# Mutating a minibinder against a CBS domain-containing protein

The target was a CBS domain-containing protein from Alphaproteobacteria. Its site consisted mostly of helices, with hydrophobic side chains lying among charged ones.

Target sequence: MFVSDLTQETRARFRTLDERRSVRDAAGAFADAQLGLLIVCTDTGEASGVVSKSDLVRHLARSGSTEAPLAEVMSRAVVFASAASDLRQTWQLMVQRRLQNLPLLGASGRPIGTLDIRDALEAILSNEERQESELINYIAGNGYR

Starting binder, 91 residues: MPKFIKNFYELLEKYKEENGDEYDYIYGSGIIMDLLLDAALGKYFYPDKAEQVFKNYEERIKESPLSEEEKKRALEELEKYHNAFKEEEKQ

A model of the two together, with the target as the first chain:
């Protein structure tokens, strides 16, 4: 399976904000959708960083302004994947690095989605269950047996 | 800075240290961490919606592929933090 096999799921969790938008704007985006991560972009649409809910809470706990621009809060050292990445290997990387969400970038450095670790695991498990069921049906009825 | 946001942040960090290495990070401690973050941000920015966060996460746990034992444990943790959240609302 590839990350692109989950395009519906990764697009459903996909939100971007311009890096000049505020902490308040990011909190609003998290409140409006079931997001684990926001991808922060330049004015030309290239990904410049990511913001998690933990980043926002940390900023506020340190008395940071709700009006601070995302460029000041975001993480710039970003682990990411592509549509062509192997899903199981990507999921294993997320577990190893303790990443609940992973930004997906296209060839131009533009964001194309966000992978949630639970969506990835559920897809892996569902695919294994289907393969097991297909093997059982082959043994029971349609194969040389 | 509101006292409750700092208290939730400290609770979140403590939860990660006590549970992150030995607990199912994907559905167990990971879901509770998400819940605490959403509750803290909701209380800070959207206090009229903060209670709904706990209901949304209860449904998320029930619909997950966790085992029934894991769901029971996660729902018990959710109720613990829901009660703590209610006590902070009274202050």
């Amino acid at each position: 399976m590839f990350v692109s096999d989950l395009t519906q799921e990764t697009r459903a969790r996909f939100r971007t904000l311009d890096e000049r938008r505020s902490v308040r704007d990011a909190a609003g985006a998290f409140a409006d959708a079931q997001l684990g991560l926001l991808i922060v972009c330049t004015d030309t649409g290239e990904a410049s960083g990511v913001v998690s809910k933990s980043d926002l809470v940390r900023h506020l706990a340190r008395s940071g302004s709700t009006e601070a621009p995302l460029a000041e809060v975001m993480s710039r050292a970003v682990v990411f994947a592509s549509a062509a990445s192997d899903l199981r290997q990507t999921w294993q990387l997320m577990v190893q690095r303790r990443l609940q969400n992973l930004p997906l970038l296209g060839a131009s450095g533009r964001p194309i989605g966000t992978l949630d670790i639970r969506d990835a695991l559920e897809a892996i498990l569902s695919n294994e269950e289907r393969q097991e069921s297909e093997l059982i049906n082959y043994i029971a009825g349609n194969g040389y047996r | 800075m509101p006292k409750f946001i700092k208290n939730f942040y400290e609770l979140l960090e403590k939860y990660k240290e006590e549970n992150g290495d030995e607990y199912d990070y994907i559905y167990g401690s990971g879901i509770i961490m998400d819940l605490l973050l959403d509750a803290a941000l909701g209380k800070y920015f959207y206090p009229d919606k903060a209670e709904q966060v706990f209901k949304n996460y209860e449904e998320r746990i029930k619909e997950s592929p966790l085992s029934e034992e894991e769901k029971k444990r996660a729902l018990e943790e959710l109720e613990k933090y829901h009660n703590a959240f209610k006590e902070e609302e009274k202050q």

All structures and outcomes here were computed, and none was checked by experiment.

Each mutant was built on the best design so far, called the reference, and compared with it. Mutations are always in the binder, and target residues are marked as such.

## Mutant 1

With alanine in place of Tyr9, tyrosine in place of Leu41 and glutamine in place of Tyr46, expected binding was far weaker than the reference's. No reliable complex emerged. Tyr9 and Leu41 had both covered the target's Val57, so shrinking one and enlarging the other may have spoiled that fit.

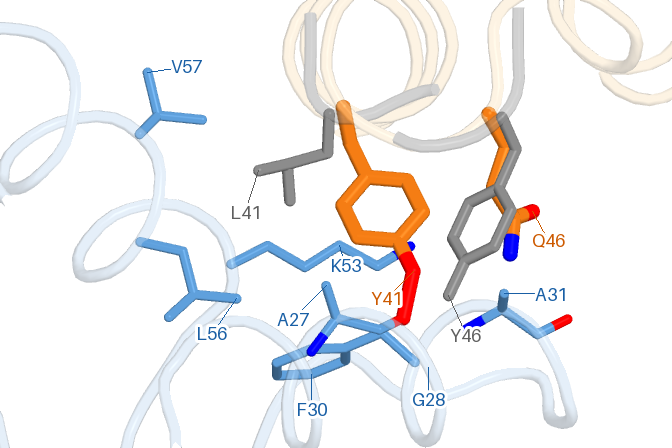
Tyrosine at 41 and glutamine at 46 near the target's Ala31, Lys53 and Val57, with old side chains gray, new ones orange and target residues blue. These views use one predicted model apiece and draw its polar contacts as dashes; the description keeps to bonds found in a majority of the models.

## Mutant 2

The model estimated that proline in place of Asp21, phenylalanine in place of Tyr25 and proline in place of Asp38 greatly diminished binding. The pose became uncertain. The aspartates had formed salt bridges with the target's Arg98 and Lys53, respectively. Proline carries no charge, and at 38 it could also have distorted helix 2.

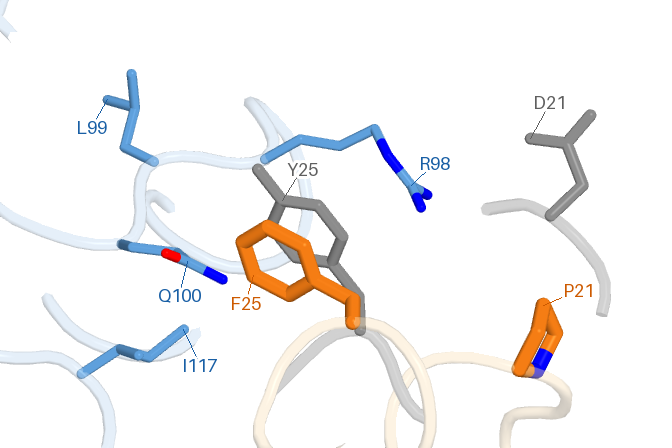
Phenylalanine at 25 and proline at 21 near the target's Arg98 and Gln100.

## Mutant 3

Given asparagine in place of Tyr25, valine in place of Leu37 and glutamine in place of Phe45, the mutant was expected to fall far short of the reference. It could not be placed confidently. Small amides probably substituted poorly for rings that had rested on the target's Arg98 and Gln100 (Tyr25) and around its Ala27 and Leu60 (Phe45).

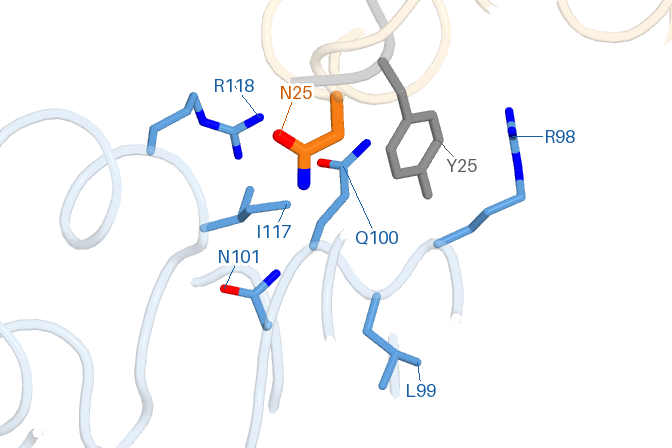
Asparagine at 25, overlaid on the earlier pose, near the target's Arg98 and Gln100.

## Mutant 4

Phenylalanine in place of Tyr9, isoleucine in place of Tyr27 and histidine in place of Tyr44 seemed to hurt predicted binding. No dependable pose resulted. The mutations removed hydroxyls from Tyr9 and Tyr27, which had hydrogen-bonded to the target's Arg58 and Glu122, respectively, and shrank the ring beside its Leu60.

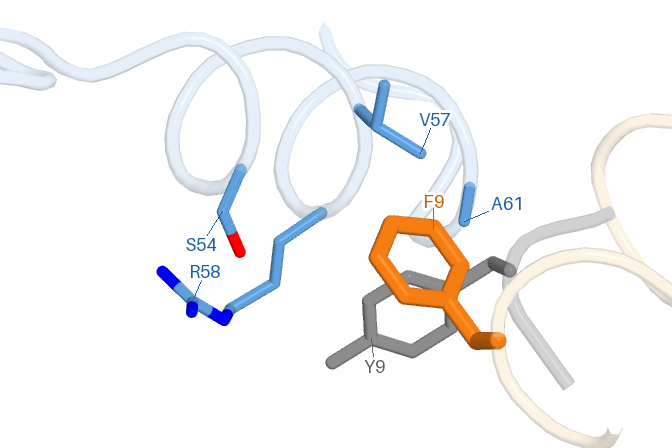
Phenylalanine at 9, overlaid on the earlier pose, near the target's Val57 and Arg58.

## Mutant 5

For glutamate in place of Asp21, glutamate in place of Gly30 and histidine in place of Phe45, we expected far weaker binding. The placement was unreliable. Gly30 had only grazed the target's Gln100 and Arg118, but glutamate needs more room, and histidine may have been too polar for Phe45's patch.

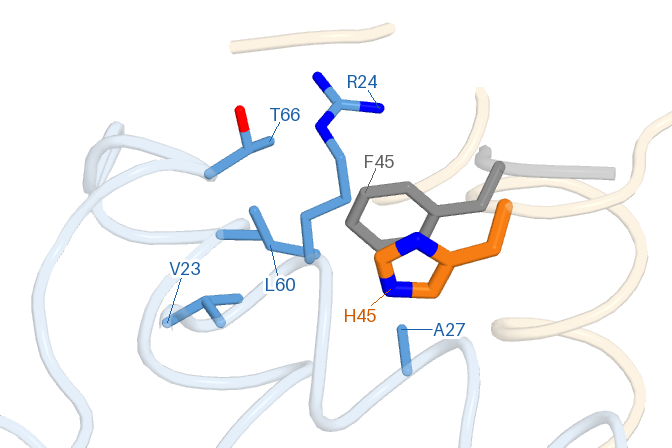
Histidine at 45, overlaid on the earlier pose, near the target's Ala27 and Leu60.

## Mutant 6

The model estimated that valine in place of Ile26, alanine in place of Leu37 and leucine in place of Lys86 greatly boosted binding. Val26 kept the contact with the target's Ile117 and the backbone hydrogen bond to its Arg118. Ala37 touched only the target's Lys53, and Leu86 made no lasting contact.

The binder's Ala40 now reached the target's Val57, and Tyr46 hydrogen-bonded to the backbone of the target's Gly28. Smaller side chains may have let helix 2 settle better, though no mutation was tested alone. This became the reference.

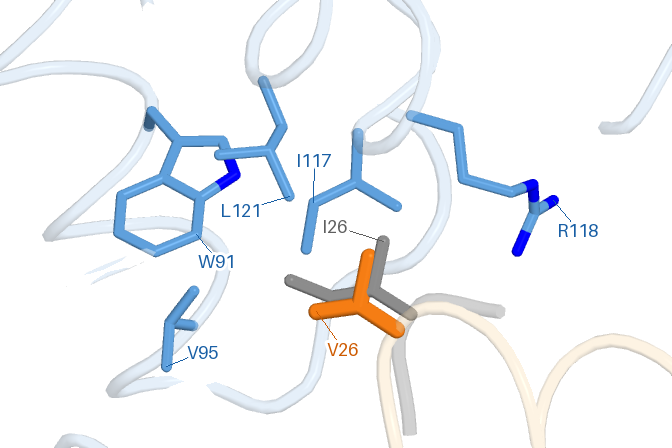
Valine at 26 near the target's Trp91, Ile117 and Arg118.

## Mutant 7

Given leucine in place of Tyr27, threonine in place of Ser67 and glutamate in place of Arg73, predicted binding fell far short of the reference's. Tyr27 had lain against the target's Arg118 and Leu121 and hydrogen-bonded to its Glu122. Leucine kept none of this, and Val26 lost its backbone hydrogen bond. Positions 67 and 73 made no steady contact, making position 27 the likeliest cause.

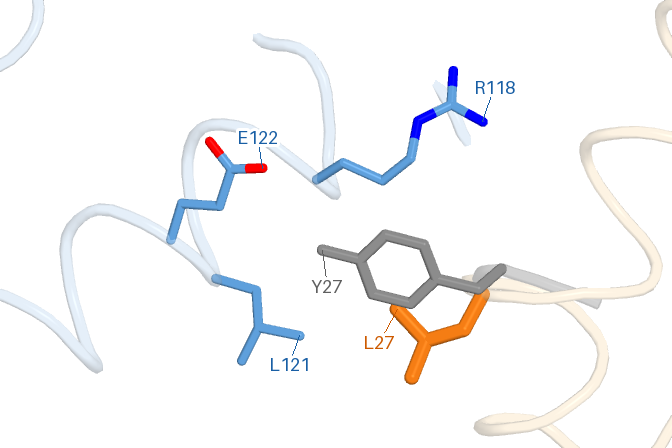
Leucine at 27 near the target's Arg118, Leu121 and Glu122.

## Mutant 8

Glutamate in place of Asp34, tryptophan in place of Phe45 and glutamate in place of Arg60 seemed to hurt predicted binding badly. No trustworthy pose remained, even though a likely repulsion between Arg60 and the target's Arg118 had been removed. Glutamate may have overreached Asp34's salt bridge to that arginine, or tryptophan may have fitted poorly at 45.

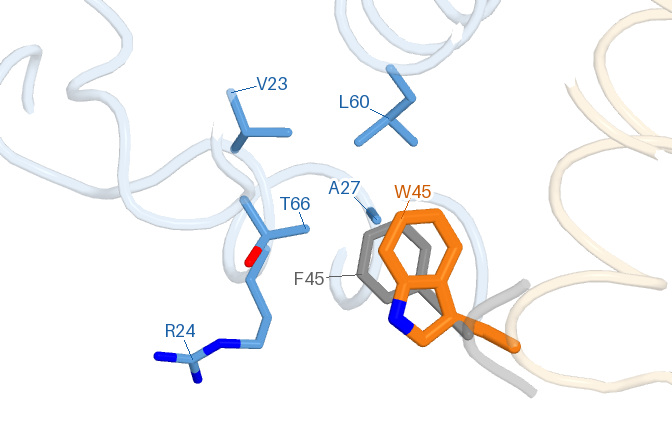
Tryptophan at 45 near the target's Arg24, Ala27 and Leu60.

## Mutant 9

With threonine in place of Phe8, glycine in place of Ala40 and valine in place of Lys43, expected binding was far stronger than the reference's. The pose shifted. Thr8 met the target's Val57, which Phe8 had not, while Gly40 gave up that contact and Val43 stayed clear of the target.

On helix 1, Leu12 replaced Tyr9 against the target's Val57, and Ile5 and Lys6 reached its Ala61. Tyr46 lost its contacts. Removing bulk plausibly let helix 1 seat more closely, but the credit belonged to the mutations jointly. This became the reference.

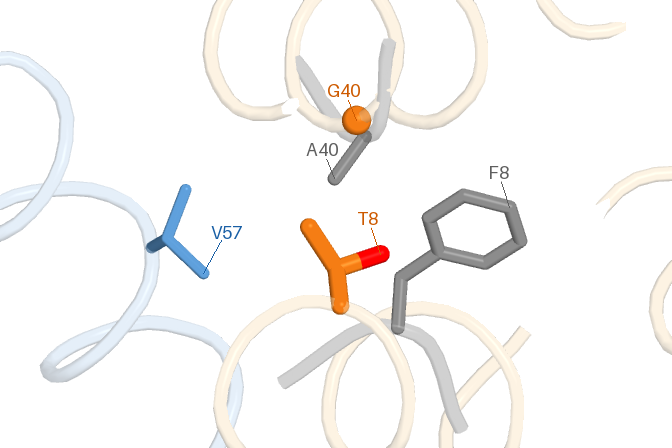
Threonine at 8 and glycine at 40 near the target's Val57.

## Mutant 10

The model estimated that isoleucine in place of Val26, valine in place of Tyr27 and phenylalanine in place of Tyr81 diminished binding. Ile26 retained most of valine's packing, losing the target's Arg118, and position 81 remained out of contact. Val27 reached neither the target's Leu121 nor its Glu122, again suggesting a need for tyrosine's length and hydroxyl.

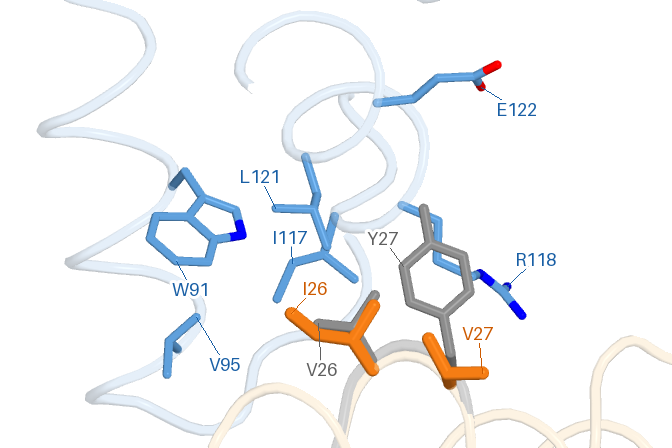
Isoleucine at 26 and valine at 27 near the target's Trp91, Leu121 and Glu122.

## Mutant 11

Given arginine in place of Tyr9, alanine in place of Tyr25 and lysine in place of Arg60, the mutant was expected to trail the reference by far. Its pose was unresolved. Arg9 would bring like charge toward the target's Arg58. Alanine could not reproduce Tyr25's packing or its hydrogen bond to the backbone of the target's Arg98.

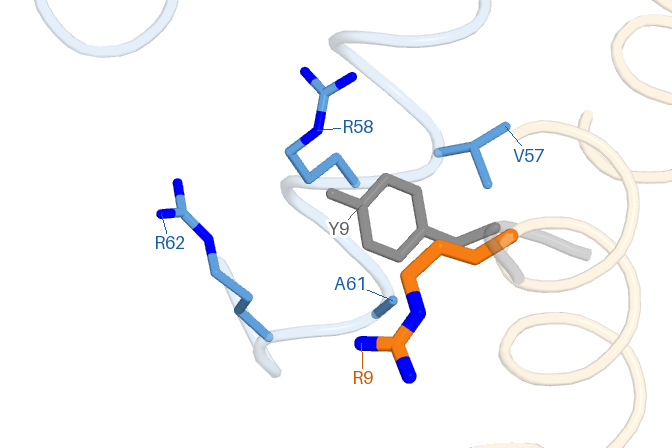
Arginine at 9 near the target's Arg58, Ala61 and Arg62.

## Mutant 12

Glutamate in place of Tyr23, tyrosine in place of Ala37 and isoleucine in place of Leu41 appeared very damaging to predicted binding. No convincing complex formed. Tyr23 had covered the target's hydrophobic Leu121, a poor partner for glutamate. Tyr37 may have crowded the target's Lys53, which Leu41 had also touched.

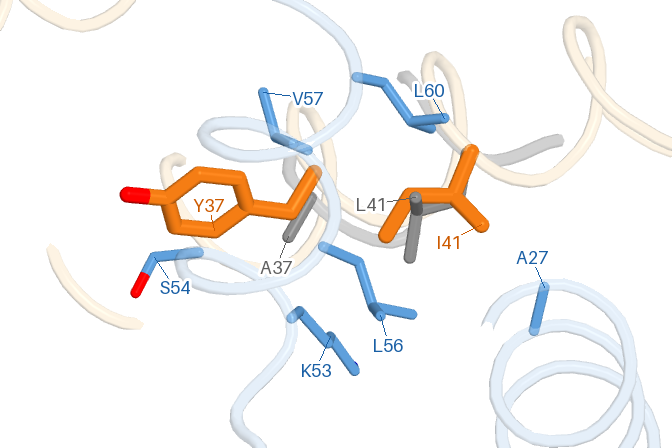
Isoleucine at 41 and tyrosine at 37 near the target's Lys53, Leu56 and Val57.

## Mutant 13

For valine in place of Ile5, glutamate in place of Tyr27 and serine in place of Asp38, we expected far weaker binding. The pose moved. The shorter Val5 lost the target's Val57, and Glu27 made no steady contact, perhaps repelled by the target's Glu122. Ser38 offered the target's Lys53 only a hydrogen bond where aspartate had made a salt bridge.

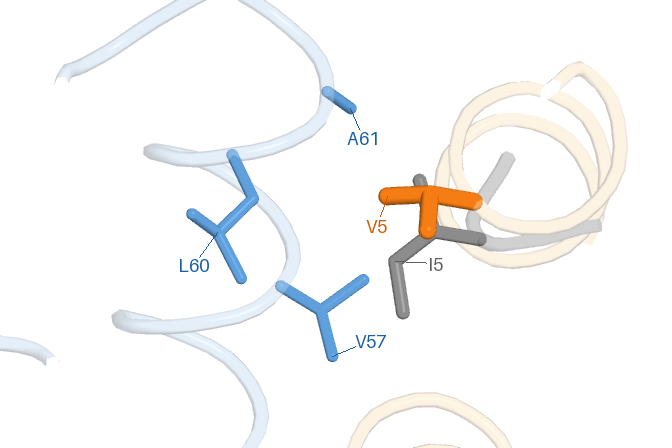
Valine at 5 near the target's Val57, Leu60 and Ala61.

## Mutant 14

The model estimated that alanine in place of Leu12, aspartate in place of Glu17 and arginine in place of Asp38 sharply diminished binding. The pose was doubtful. Arginine would repel the target's Lys53, and alanine probably could not match Leu12's reach to the target's Ser54 and Val57.

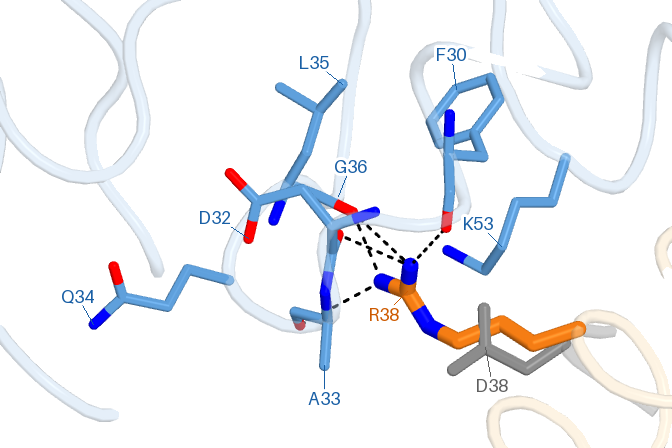
Arginine at 38 near the target's Lys53.

## Mutant 15

Given isoleucine in place of Val26, leucine in place of Val43 and asparagine in place of Glu63, the mutant was expected to roughly equal the reference, which was retained. Ile26 lost the target's Leu121 but gained a backbone hydrogen bond to its Arg118, while positions 43 and 63 stayed out of contact. Isoleucine thus looked tolerable, pointing to Val27 as the likelier problem in mutant 10.

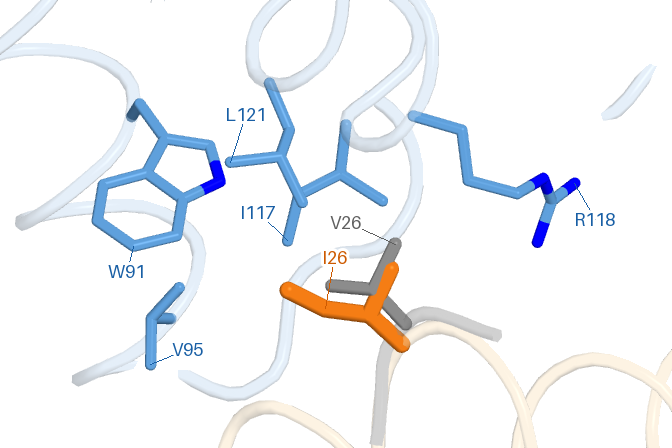
Isoleucine at 26 near the target's Trp91, Ile117 and Arg118.

## Mutant 16

Leucine in place of Ile5, glycine in place of Val26 and tryptophan in place of Tyr44 seemed to hurt predicted binding severely. No firm pose was found. Glycine would leave the target's Trp91 and Ile117 without Val26's hydrophobic cover, and the other mutations reshaped side chains that had touched its Leu60.

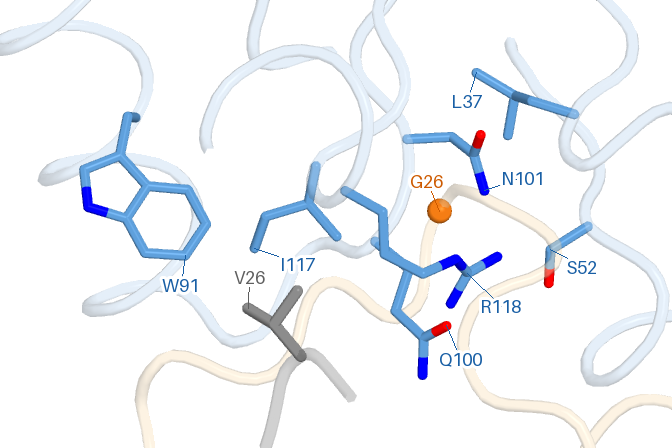
Glycine at 26, overlaid on the earlier pose, near the target's Trp91 and Ile117.

## Mutant 17

With tryptophan in place of Tyr9, phenylalanine in place of Lys16 and leucine in place of Asp38, expected binding was far weaker than the reference's. The binder's position was uncertain. Leucine could not pair with the charge of the target's Lys53, and tryptophan may have been too bulky beside its Arg58 and Ala61.

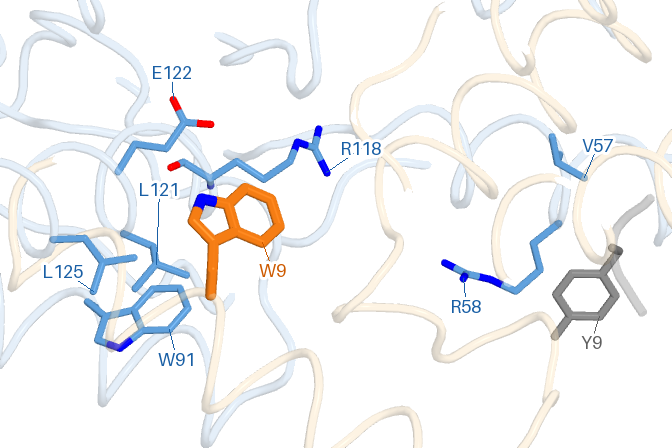
Tryptophan at 9, overlaid on the earlier pose, near the target's Val57 and Arg58.

## Mutant 18

The model estimated that tryptophan in place of Glu22, alanine in place of Tyr25 and alanine in place of Phe45 greatly diminished binding. No credible pose survived. Glu22 had touched the target's Val95, and any extra packing from tryptophan apparently could not offset losing rings at both ends of helix 2.

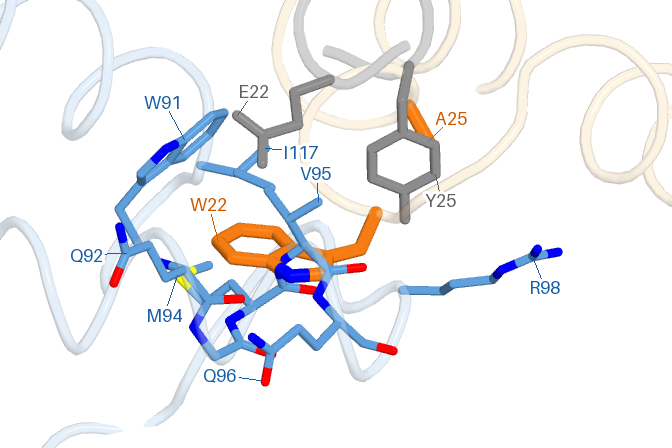
Tryptophan at 22 and alanine at 25, overlaid on the earlier pose, near the target's Val95 and Arg98.

## The best design and what the target favors

Mutant 9 was the best design, carrying Thr8, Val26, Ala37, Gly40, Val43 and Leu86. Its modelled interface was confident, and its predicted binding was far better than the starting design's.

Final sequence: MPKFIKNTYELLEKYKEENGDEYDYVYGSGIIMDLLADAGLGVYFYPDKAEQVFKNYEERIKESPLSEEEKKRALEELEKYHNAFLEEEKQ

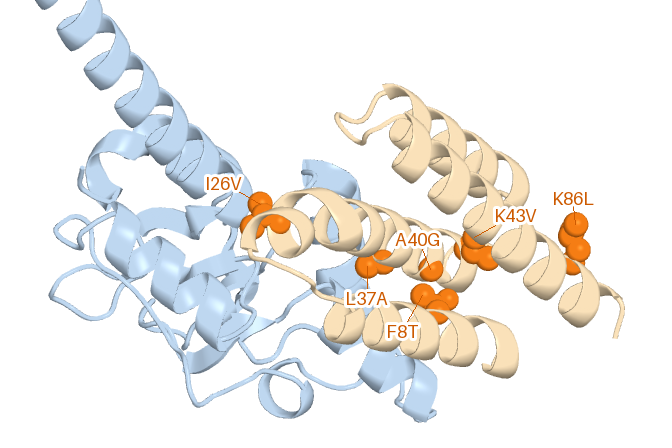
The final complex, with the target pale blue, the binder pale orange and side chains changed from the start as orange spheres.

Because mutations came in groups, preferences at single positions remained inferences. The predictions favored hydrophobic cover of the target's Val57, Leu60 and Ala61, shared among the binder's Ile5, Tyr9, Leu12, Leu41 and Tyr44, with Phe45 extending to the target's Ala27. Small residues at 8, 37 and 40 accompanied the large gains.

Elsewhere, the predictions favored valine or isoleucine at 26 against the target's Trp91 and Ile117. They favored tyrosines at 25 and 27, which combined packing with hydrogen bonds to the target's Arg98 backbone and Glu122, and aspartates at 34 and 38 facing its Lys53.

They disfavored bulk at 37, glycine at 26, loss of the negative charge at 38, and every replacement tried for Tyr9, Tyr25, Tyr27 or Phe45.